The target is a DUF433 domain-containing protein from the Terrabacteria group.

Target sequence: MAISPTMDALIEQNSKLRGGRPLIAGTGTTVRTIVGLYKLGLVPEEIAVQLPHLSLAQIYAGLTYYHLHVDAVEADILADAEAQLMAQASQTNDAR

Starting minibinder sequence: NNDDPITEADRERFRTALDGFEAYVNMILADFAKGQGDPDHLARAVELDARRVERRHRRVLAQDPELRRAFERVMRRFREGR

The predicted pose of the binder on its target:
Amino acid sequence: MAISPTMDALIEQNSKLRGGRPLIAGTGTTVRTIVGLYKLGLVPEEIAVQLPHLSLAQIYAGLTYYHLHVDAVEADILADAEAQLMAQASQTNDAR
Amino acid sequence: NNDDPITEADRERFRTALDGFEAYVNMILADFAKGQGDPDHLARAVELDARRVERRHRRVLAQDPELRRAFERVMRRFREGR
Repeated sequence: MAISPTMDALIEQNSKLRGGRPLIAGTGTTVRTIVGLYKLGLVPEEIAVQLPHLSLAQIYAGLTYYHLHVDAVEADILADAEAQLMAQASQTNDAR
Repeated sequence: NNDDPITEADRERFRTALDGFEAYVNMILADFAKGQGDPDHLARAVELDARRVERRHRRVLAQDPELRRAFERVMRRFREGR
């Protein structure tokens, strides 16, 4: 069995990747994506089915990060929702 | 009779789930030691996720005492390390 993982080993933040959002290290998957599925009611094993490139340890690392940084991750979720709404409004106006 | 007896595949799925859950416990306990986060929130999150593992694998835990004890050891370590 591999060395017992730490959150620091499994979570990466790089200002040049995904706007500096916390990512699962070595992947493009953000903590926000994992939290979104978790908030829909999926347990980590079900999240692993949805995101088959991730191990359960990686998914749990994302949830650990969330539990330690709830305000920051919630702010990221809110900012993404606002950006998506603004993009939809712009597309709707253009389509007319 | 697939409804009653668990299979080796059932056991393997649980072992994988337990490995992941143990890593989670280890990460939470390491952050407790650093004084990071709200300890009541973290404890509730671990207990909730533990109940979800138990529910998902209840047939394994009922039929395989060795695997049940392995899960209980992880939870005991968490509760004693809080």

All structures and outcomes here come from computed predictions, and no affinity has been measured.

What happens when the starting binder takes Q36->L + R52->H + H57->Y? It is predicted to bind much more weakly. Beforehand, loop residue Q36 grazes target L68, while on helix 2, R52 rests against target V43 and H57 hydrogen-bonds to target E45. The variant cannot be placed reliably on the target, and no single edit can be blamed.

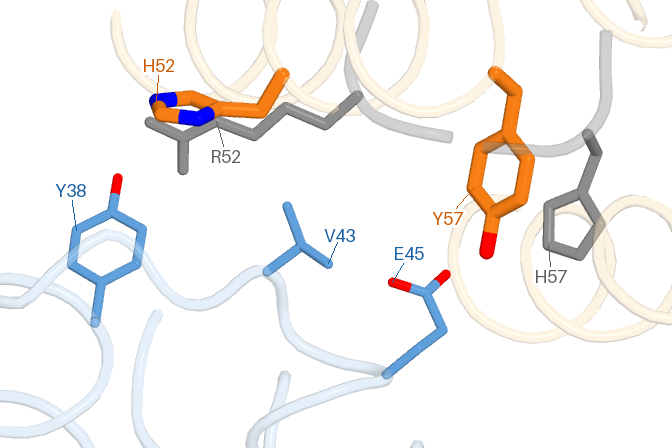
R52->H and H57->Y near target Y38, V43 and E45, with old side chains gray, new ones orange and target residues blue. In every panel, a dashed line is a polar contact in that particular model; the text follows the consensus of the predictions, so the two can differ.

How does the starting design respond to F21->N + A45->V + R52->S? It comes out far behind in the prediction. The original side chains lie against target Y60, H67 and V43, respectively. Two become small and polar while the alanine gains bulk, so lost packing and crowding are both plausible, but no dependable structure emerges to distinguish them.

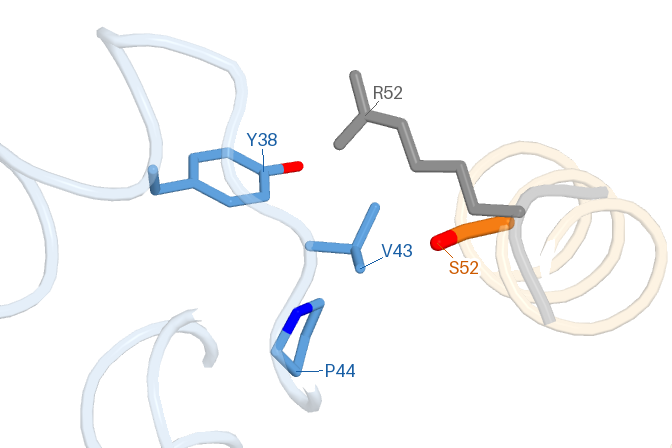
R52->S, overlaid on the earlier pose, beside target Y38, V43 and P44.

What about A17->T + M27->R + H57->Y? Predicted binding is far weaker. In the starting design, A17 and H57 both meet target E45, and M27 on helix 1 nestles among target T6, M7, Y60 and A61. A charged arginine may suit that largely nonpolar patch poorly, though the variant's placement is uncertain and the edits come together.

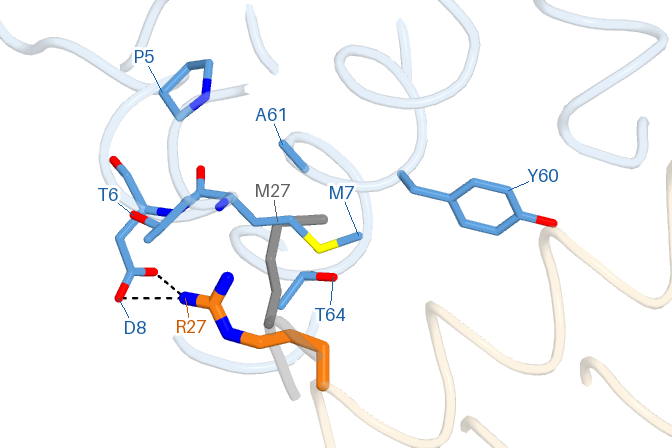
M27->R with target T6, M7, Y60 and A61.

Where does Y24->S + M27->H + H41->M leave the design? Far behind in the prediction, with no settled binding arrangement. The edits remove the Y24 ring from target Y60 and H67, make position 27 more polar, and take away the histidine that hydrogen-bonds to target H67. Any of these could contribute.

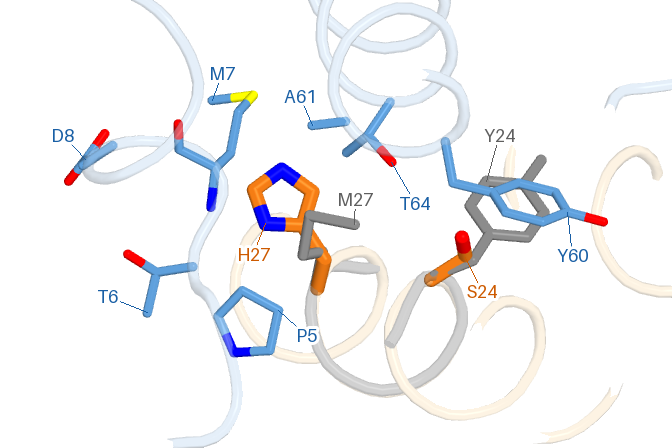
Y24->S and M27->H, overlaid on the earlier pose, near target M7, Y60 and T64.

What does D49->V do on its own? This variant is predicted to bind much more weakly. The aspartate on helix 2 hydrogen-bonds to target Y38, which valine's hydrocarbon side chain cannot do. No trustworthy complex is modelled, but the isolated edit suggests that this polar contact matters.

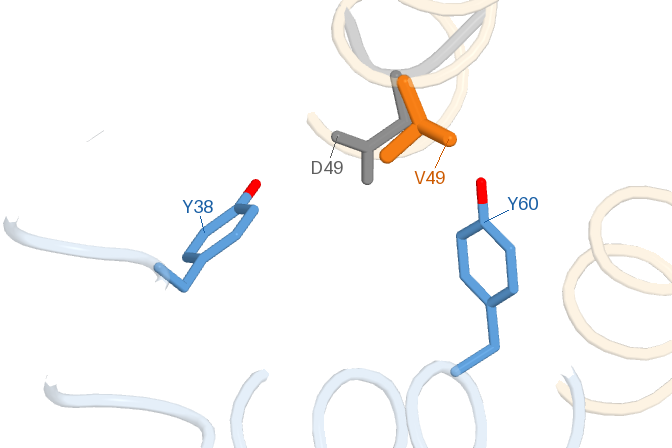
D49->V, overlaid on the earlier pose, beside target Y38 and Y60.

How does H57->K fare? It comes out behind in the prediction. Histidine both touches and hydrogen-bonds to target E45, whereas lysine forms a salt bridge with it. Meanwhile, binder A17 loses touch with that glutamate, and binder R56 gives up its own packing and salt bridge there while gaining contact with target V43. The lysine seems to compete with a neighbour, so a new charge pair need not be a net gain.

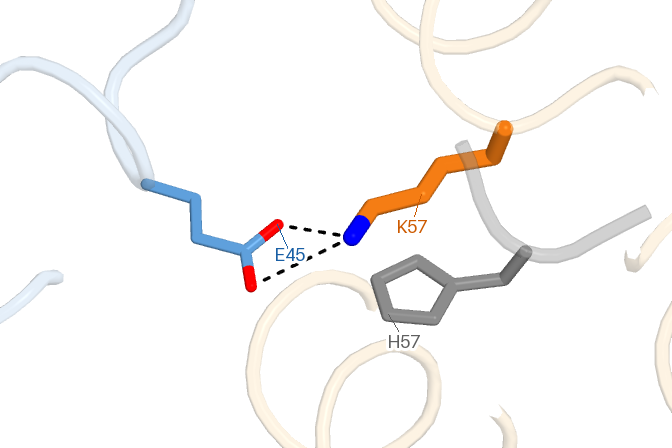
H57->K beside target E45.

What follows from F21->W + G37->A + L42->M? The variant is predicted to bind more weakly, so the starting design stays. The edited positions keep their partners: W21 meets target Y60, A37 brushes target L68, and M42 lies against target H67 and L68. Elsewhere, binder K34 gains a salt bridge to target D8 and R56 reaches target V43, but binder H41 loses its hydrogen bond to target H67. The larger side chains may shift the fit enough to break it.

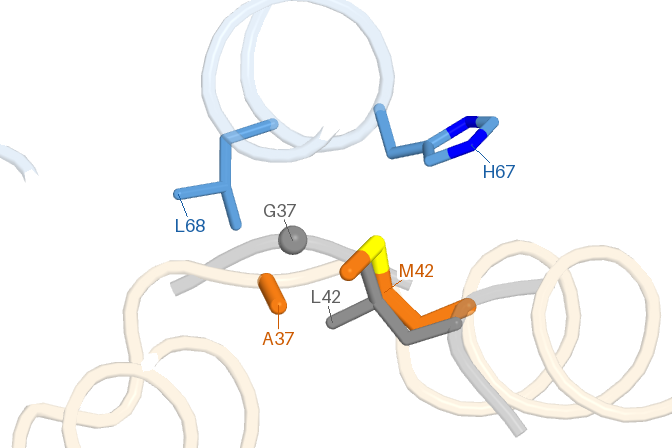
L42->M and G37->A near target H67 and L68.

How does A17->R + A23->K + Y24->V compare? It falls far behind in the prediction and has no clear docking position. On helix 1, A17 touches target E45 and A23 skims target P5 and A57. Long, charged replacements might crowd these spots, while valine probably cannot cover target Y60 and H67 as tyrosine does.

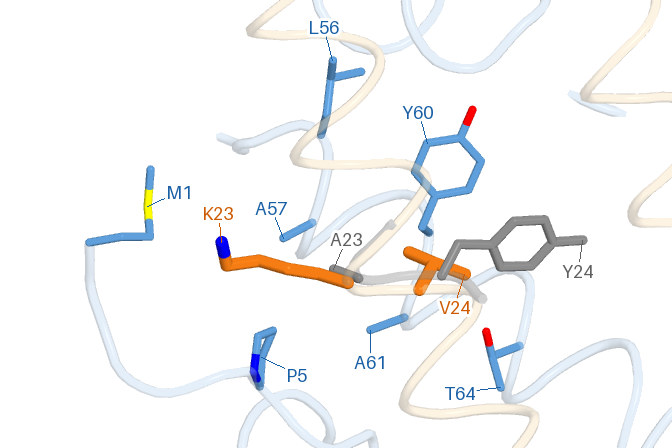
Y24->V and A23->K, overlaid on the earlier pose, near target P5, A57 and Y60.

What is the effect of R52->H + V53->L? The variant is predicted to bind more tightly and becomes the best design so far, carrying both edits forward. On helix 2, H52 keeps arginine's contact with target V43, while position 53 trades a glancing touch on target Y60 for one on target E45. Binder K34 gains a salt bridge to target D8, but that also appears in the weaker prediction for F21->W + G37->A + L42->M. The contacts do not clearly explain the gain, and neither edit can take sole credit.

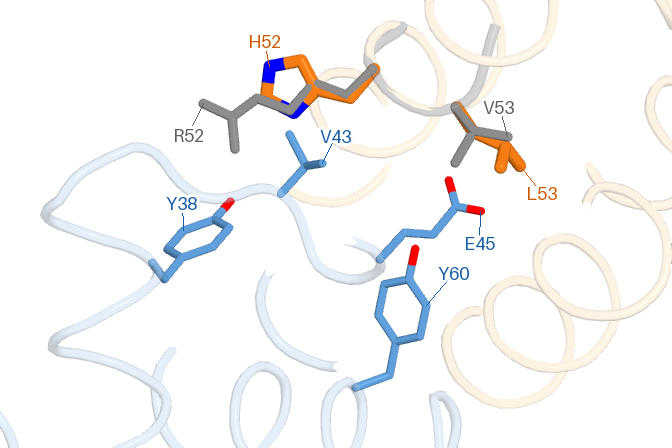
R52->H and V53->L with target Y38, V43, E45 and Y60.

What does M27->R + G37->D do to this design? It comes out about level in the prediction, and the edits are not kept. The binder sits differently, however: R27 leaves methionine's patch and only grazes target Q50, while loop residue D37, replacing a glycine near target L68, forms salt bridges with target R18 and R21. A similar outcome can hide a different interface, so this is no evidence that arginine fits the original site.

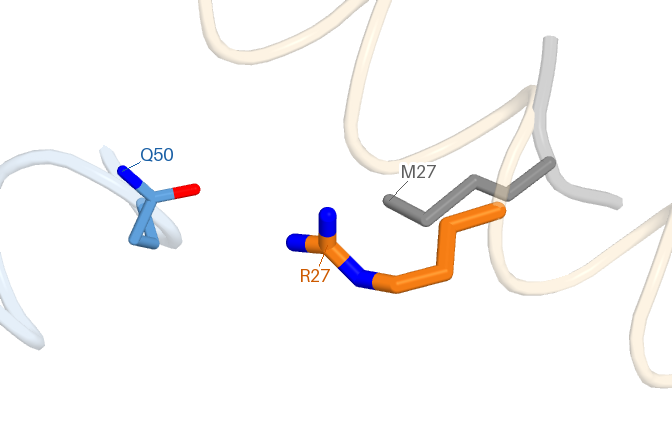
M27->R near target Q50, with the old binder overlaid on the new pose.

What comes of Y24->L alone? Binding is predicted to be much weaker, and no reliable arrangement is found. In the best design so far, Y24 lies against target Y60 and H67 and also hydrogen-bonds to the latter. Leucine lacks both ring and hydroxyl, which suggests that hydrophobicity alone is insufficient here.

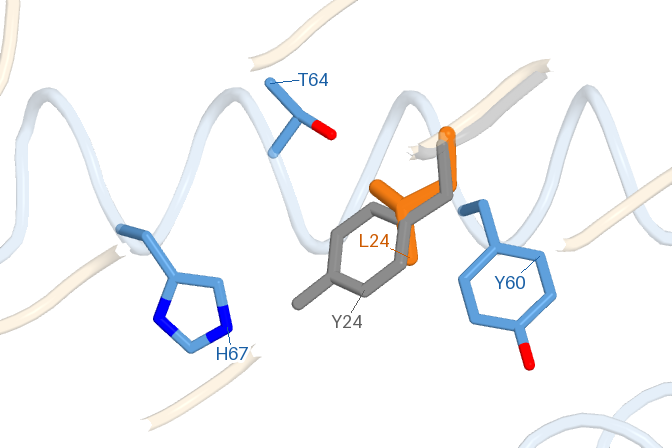
Y24->L, overlaid on the earlier pose, beside target Y60, T64 and H67.

And what of A23->S + Y24->F + R56->Y? The prediction puts it far behind, with its placement unresolved. Serine adds polarity near target A57, phenylalanine drops the hydroxyl available to target H67, and tyrosine removes the charge that pairs with target E45 and E46. The lost polar contacts are plausible causes, but this trial cannot separate them.

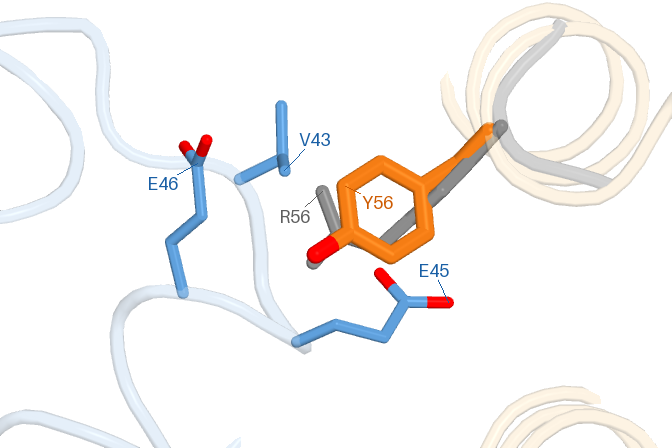
R56->Y with target V43, E45 and E46.

How does the design take R56->K? It is predicted to bind much more weakly. Lysine still leans on target E45, but arginine's salt bridges to target E45 and E46 both vanish. The charge is unchanged, so the likely difference is geometry: arginine's longer reach and broad guanidinium group can span neighbouring carboxylates.

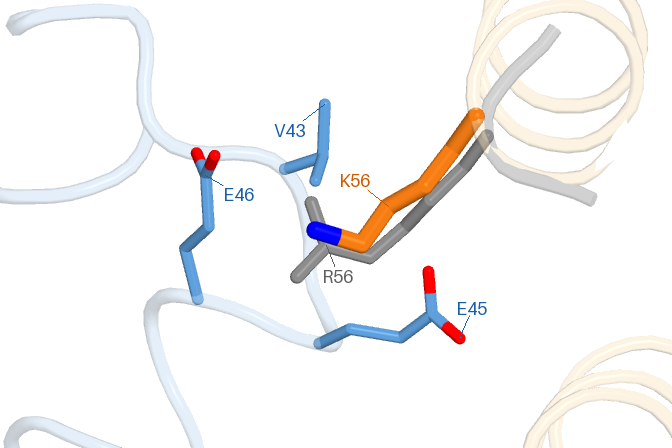
R56->K with target V43, E45 and E46.

Does E80->A make a difference? Predicted binding is about the same, and the edit is not carried forward. This position lies on helix 3, where neither glutamate nor alanine makes lasting contact with the target, which probably explains the indifference.

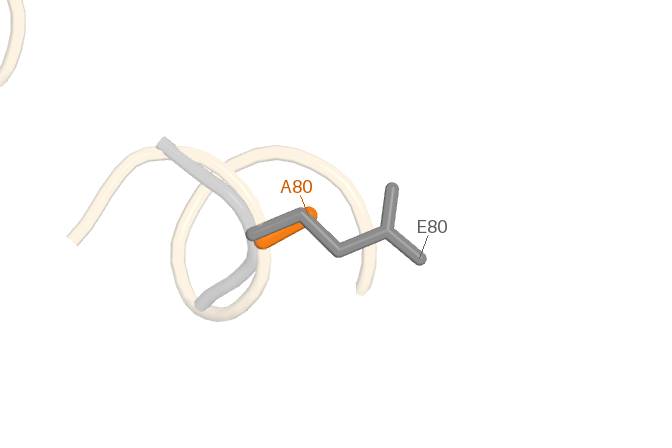
E80->A, with no target residue close enough to draw.

Where does H57->F land? Far behind in the prediction, without a convincing bound structure. Phenylalanine keeps a flat ring but cannot supply histidine's hydrogen bond to target E45. Taken with the lysine trial, this suggests that the site prefers a compact hydrogen-bond donor.

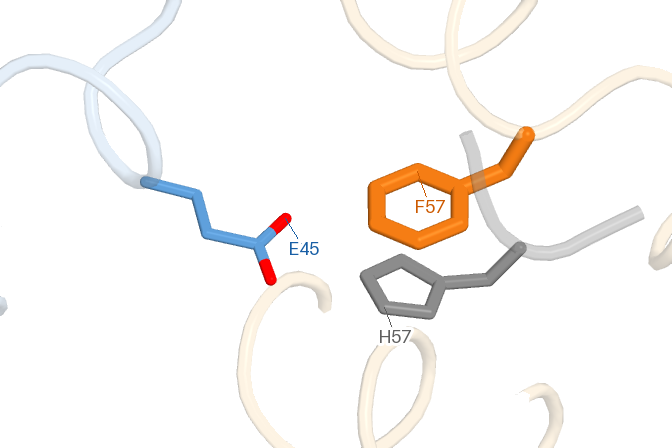
H57->F beside target E45.

What happens with D49->E? It comes out ahead in the prediction and joins the best design so far. Glutamate preserves the hydrogen bond to target Y38 and adds packing against target P44 and Y60. Nearby, binder Y24 shifts its packing from target H67 to T64, and binder I28 loses contact with that threonine. The extra methylene appears to fill space while keeping the carboxylate that valine lacks.

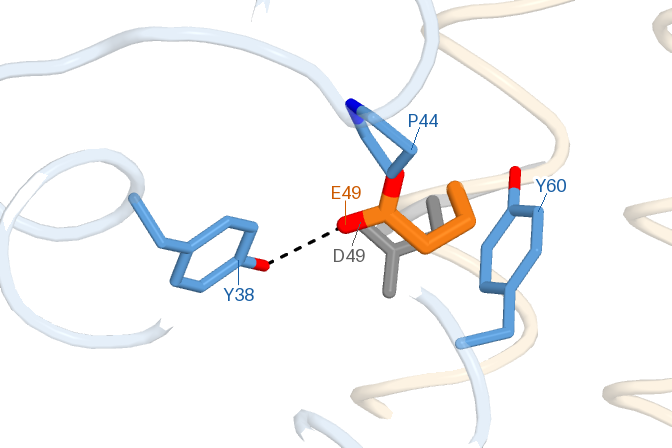
D49->E with target Y38, P44 and Y60.

What does E49->Y do at the same spot? This variant is predicted to bind far more weakly, so glutamate stays. No secure placement shows what becomes of the contacts with target Y38, P44 and Y60. Tyrosine can hydrogen-bond, but its bulky, neutral ring may be a poor substitute for a flexible acid.

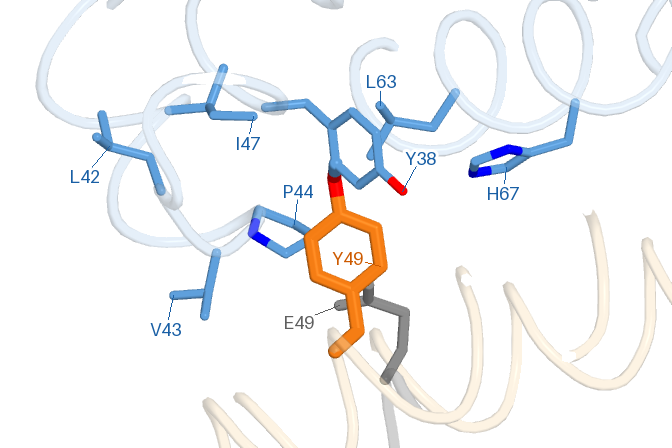
E49->Y with target Y38, V43, P44 and their neighbours.

How does M27->D turn out? It comes out far behind in the prediction, with no well-defined complex. Methionine fits among target T6, M7, Y60 and A61, whereas aspartate is short and costly to remove from water. This patch seems to need nonpolar packing, consistent with arginine drawing level only in a variant that sits differently.

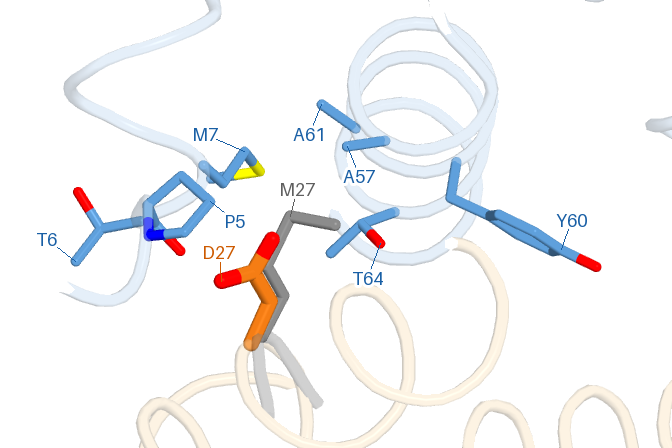
M27->D, overlaid on the earlier pose, among target T6, M7, Y60 and A61.

What results from D3->S + D31->A + Q36->E? The variant is predicted to bind more tightly, and all three edits are kept. In the loops, position 3 still has no steady target contact and position 36 still just brushes target L68. On helix 1, A31 rests on target L68 as aspartate did, and Y24 regains its packing against target H67. Removing a charge beside leucine may help, but no edit is tested alone.

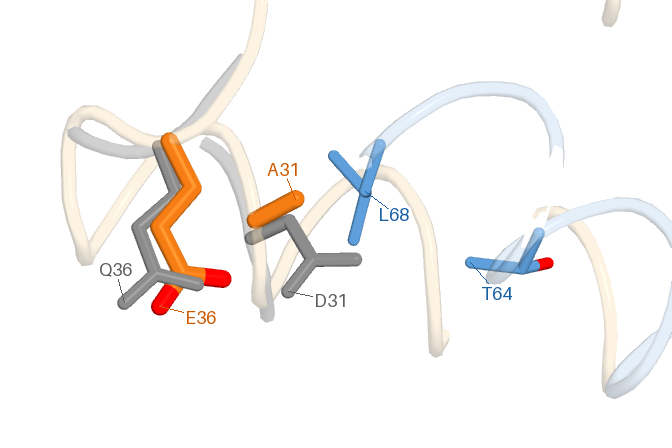
D31->A and Q36->E near target T64 and L68.

This is the best design overall, predicted to bind far more tightly than the start, with a confidently modelled interface. It carries D3->S + D31->A + Q36->E + D49->E + R52->H + V53->L.

Final sequence: NNSDPITEADRERFRTALDGFEAYVNMILAAFAKGEGDPDHLARAVELEARHLERRHRRVLAQDPELRRAFERVMRRFREGR

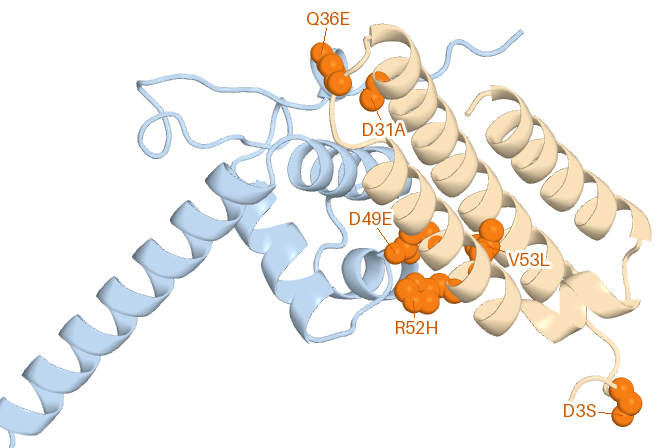
The final complex, with the target pale blue, the binder pale orange and side chains that differ from the start as orange spheres.

Against this target, the predictions favor aromatic and nonpolar packing from binder helix 1. M27 supplies a flexible, uncharged side chain among target T6, M7, Y60, A61 and T64. Y24 offers a ring to target Y60, T64 and H67, plus a hydrogen bond to that histidine. Binder F21 on target Y60, A31 and L42 on target L68, H41 on target H67 and K34 paired with target D8 support this core, though their individual roles are untested.

On helix 2, the predictions favor closely matched polar groups: glutamate at 49 for target Y38, arginine at 56 for target E45 and E46, and histidine at 57 for target E45. They argue against burying a charge at 27, removing the ring at 24, placing valine or tyrosine at 49, or using phenylalanine at 57. They also disfavor lysine at 56 or 57, where the shape of a side chain seems to matter along with its charge.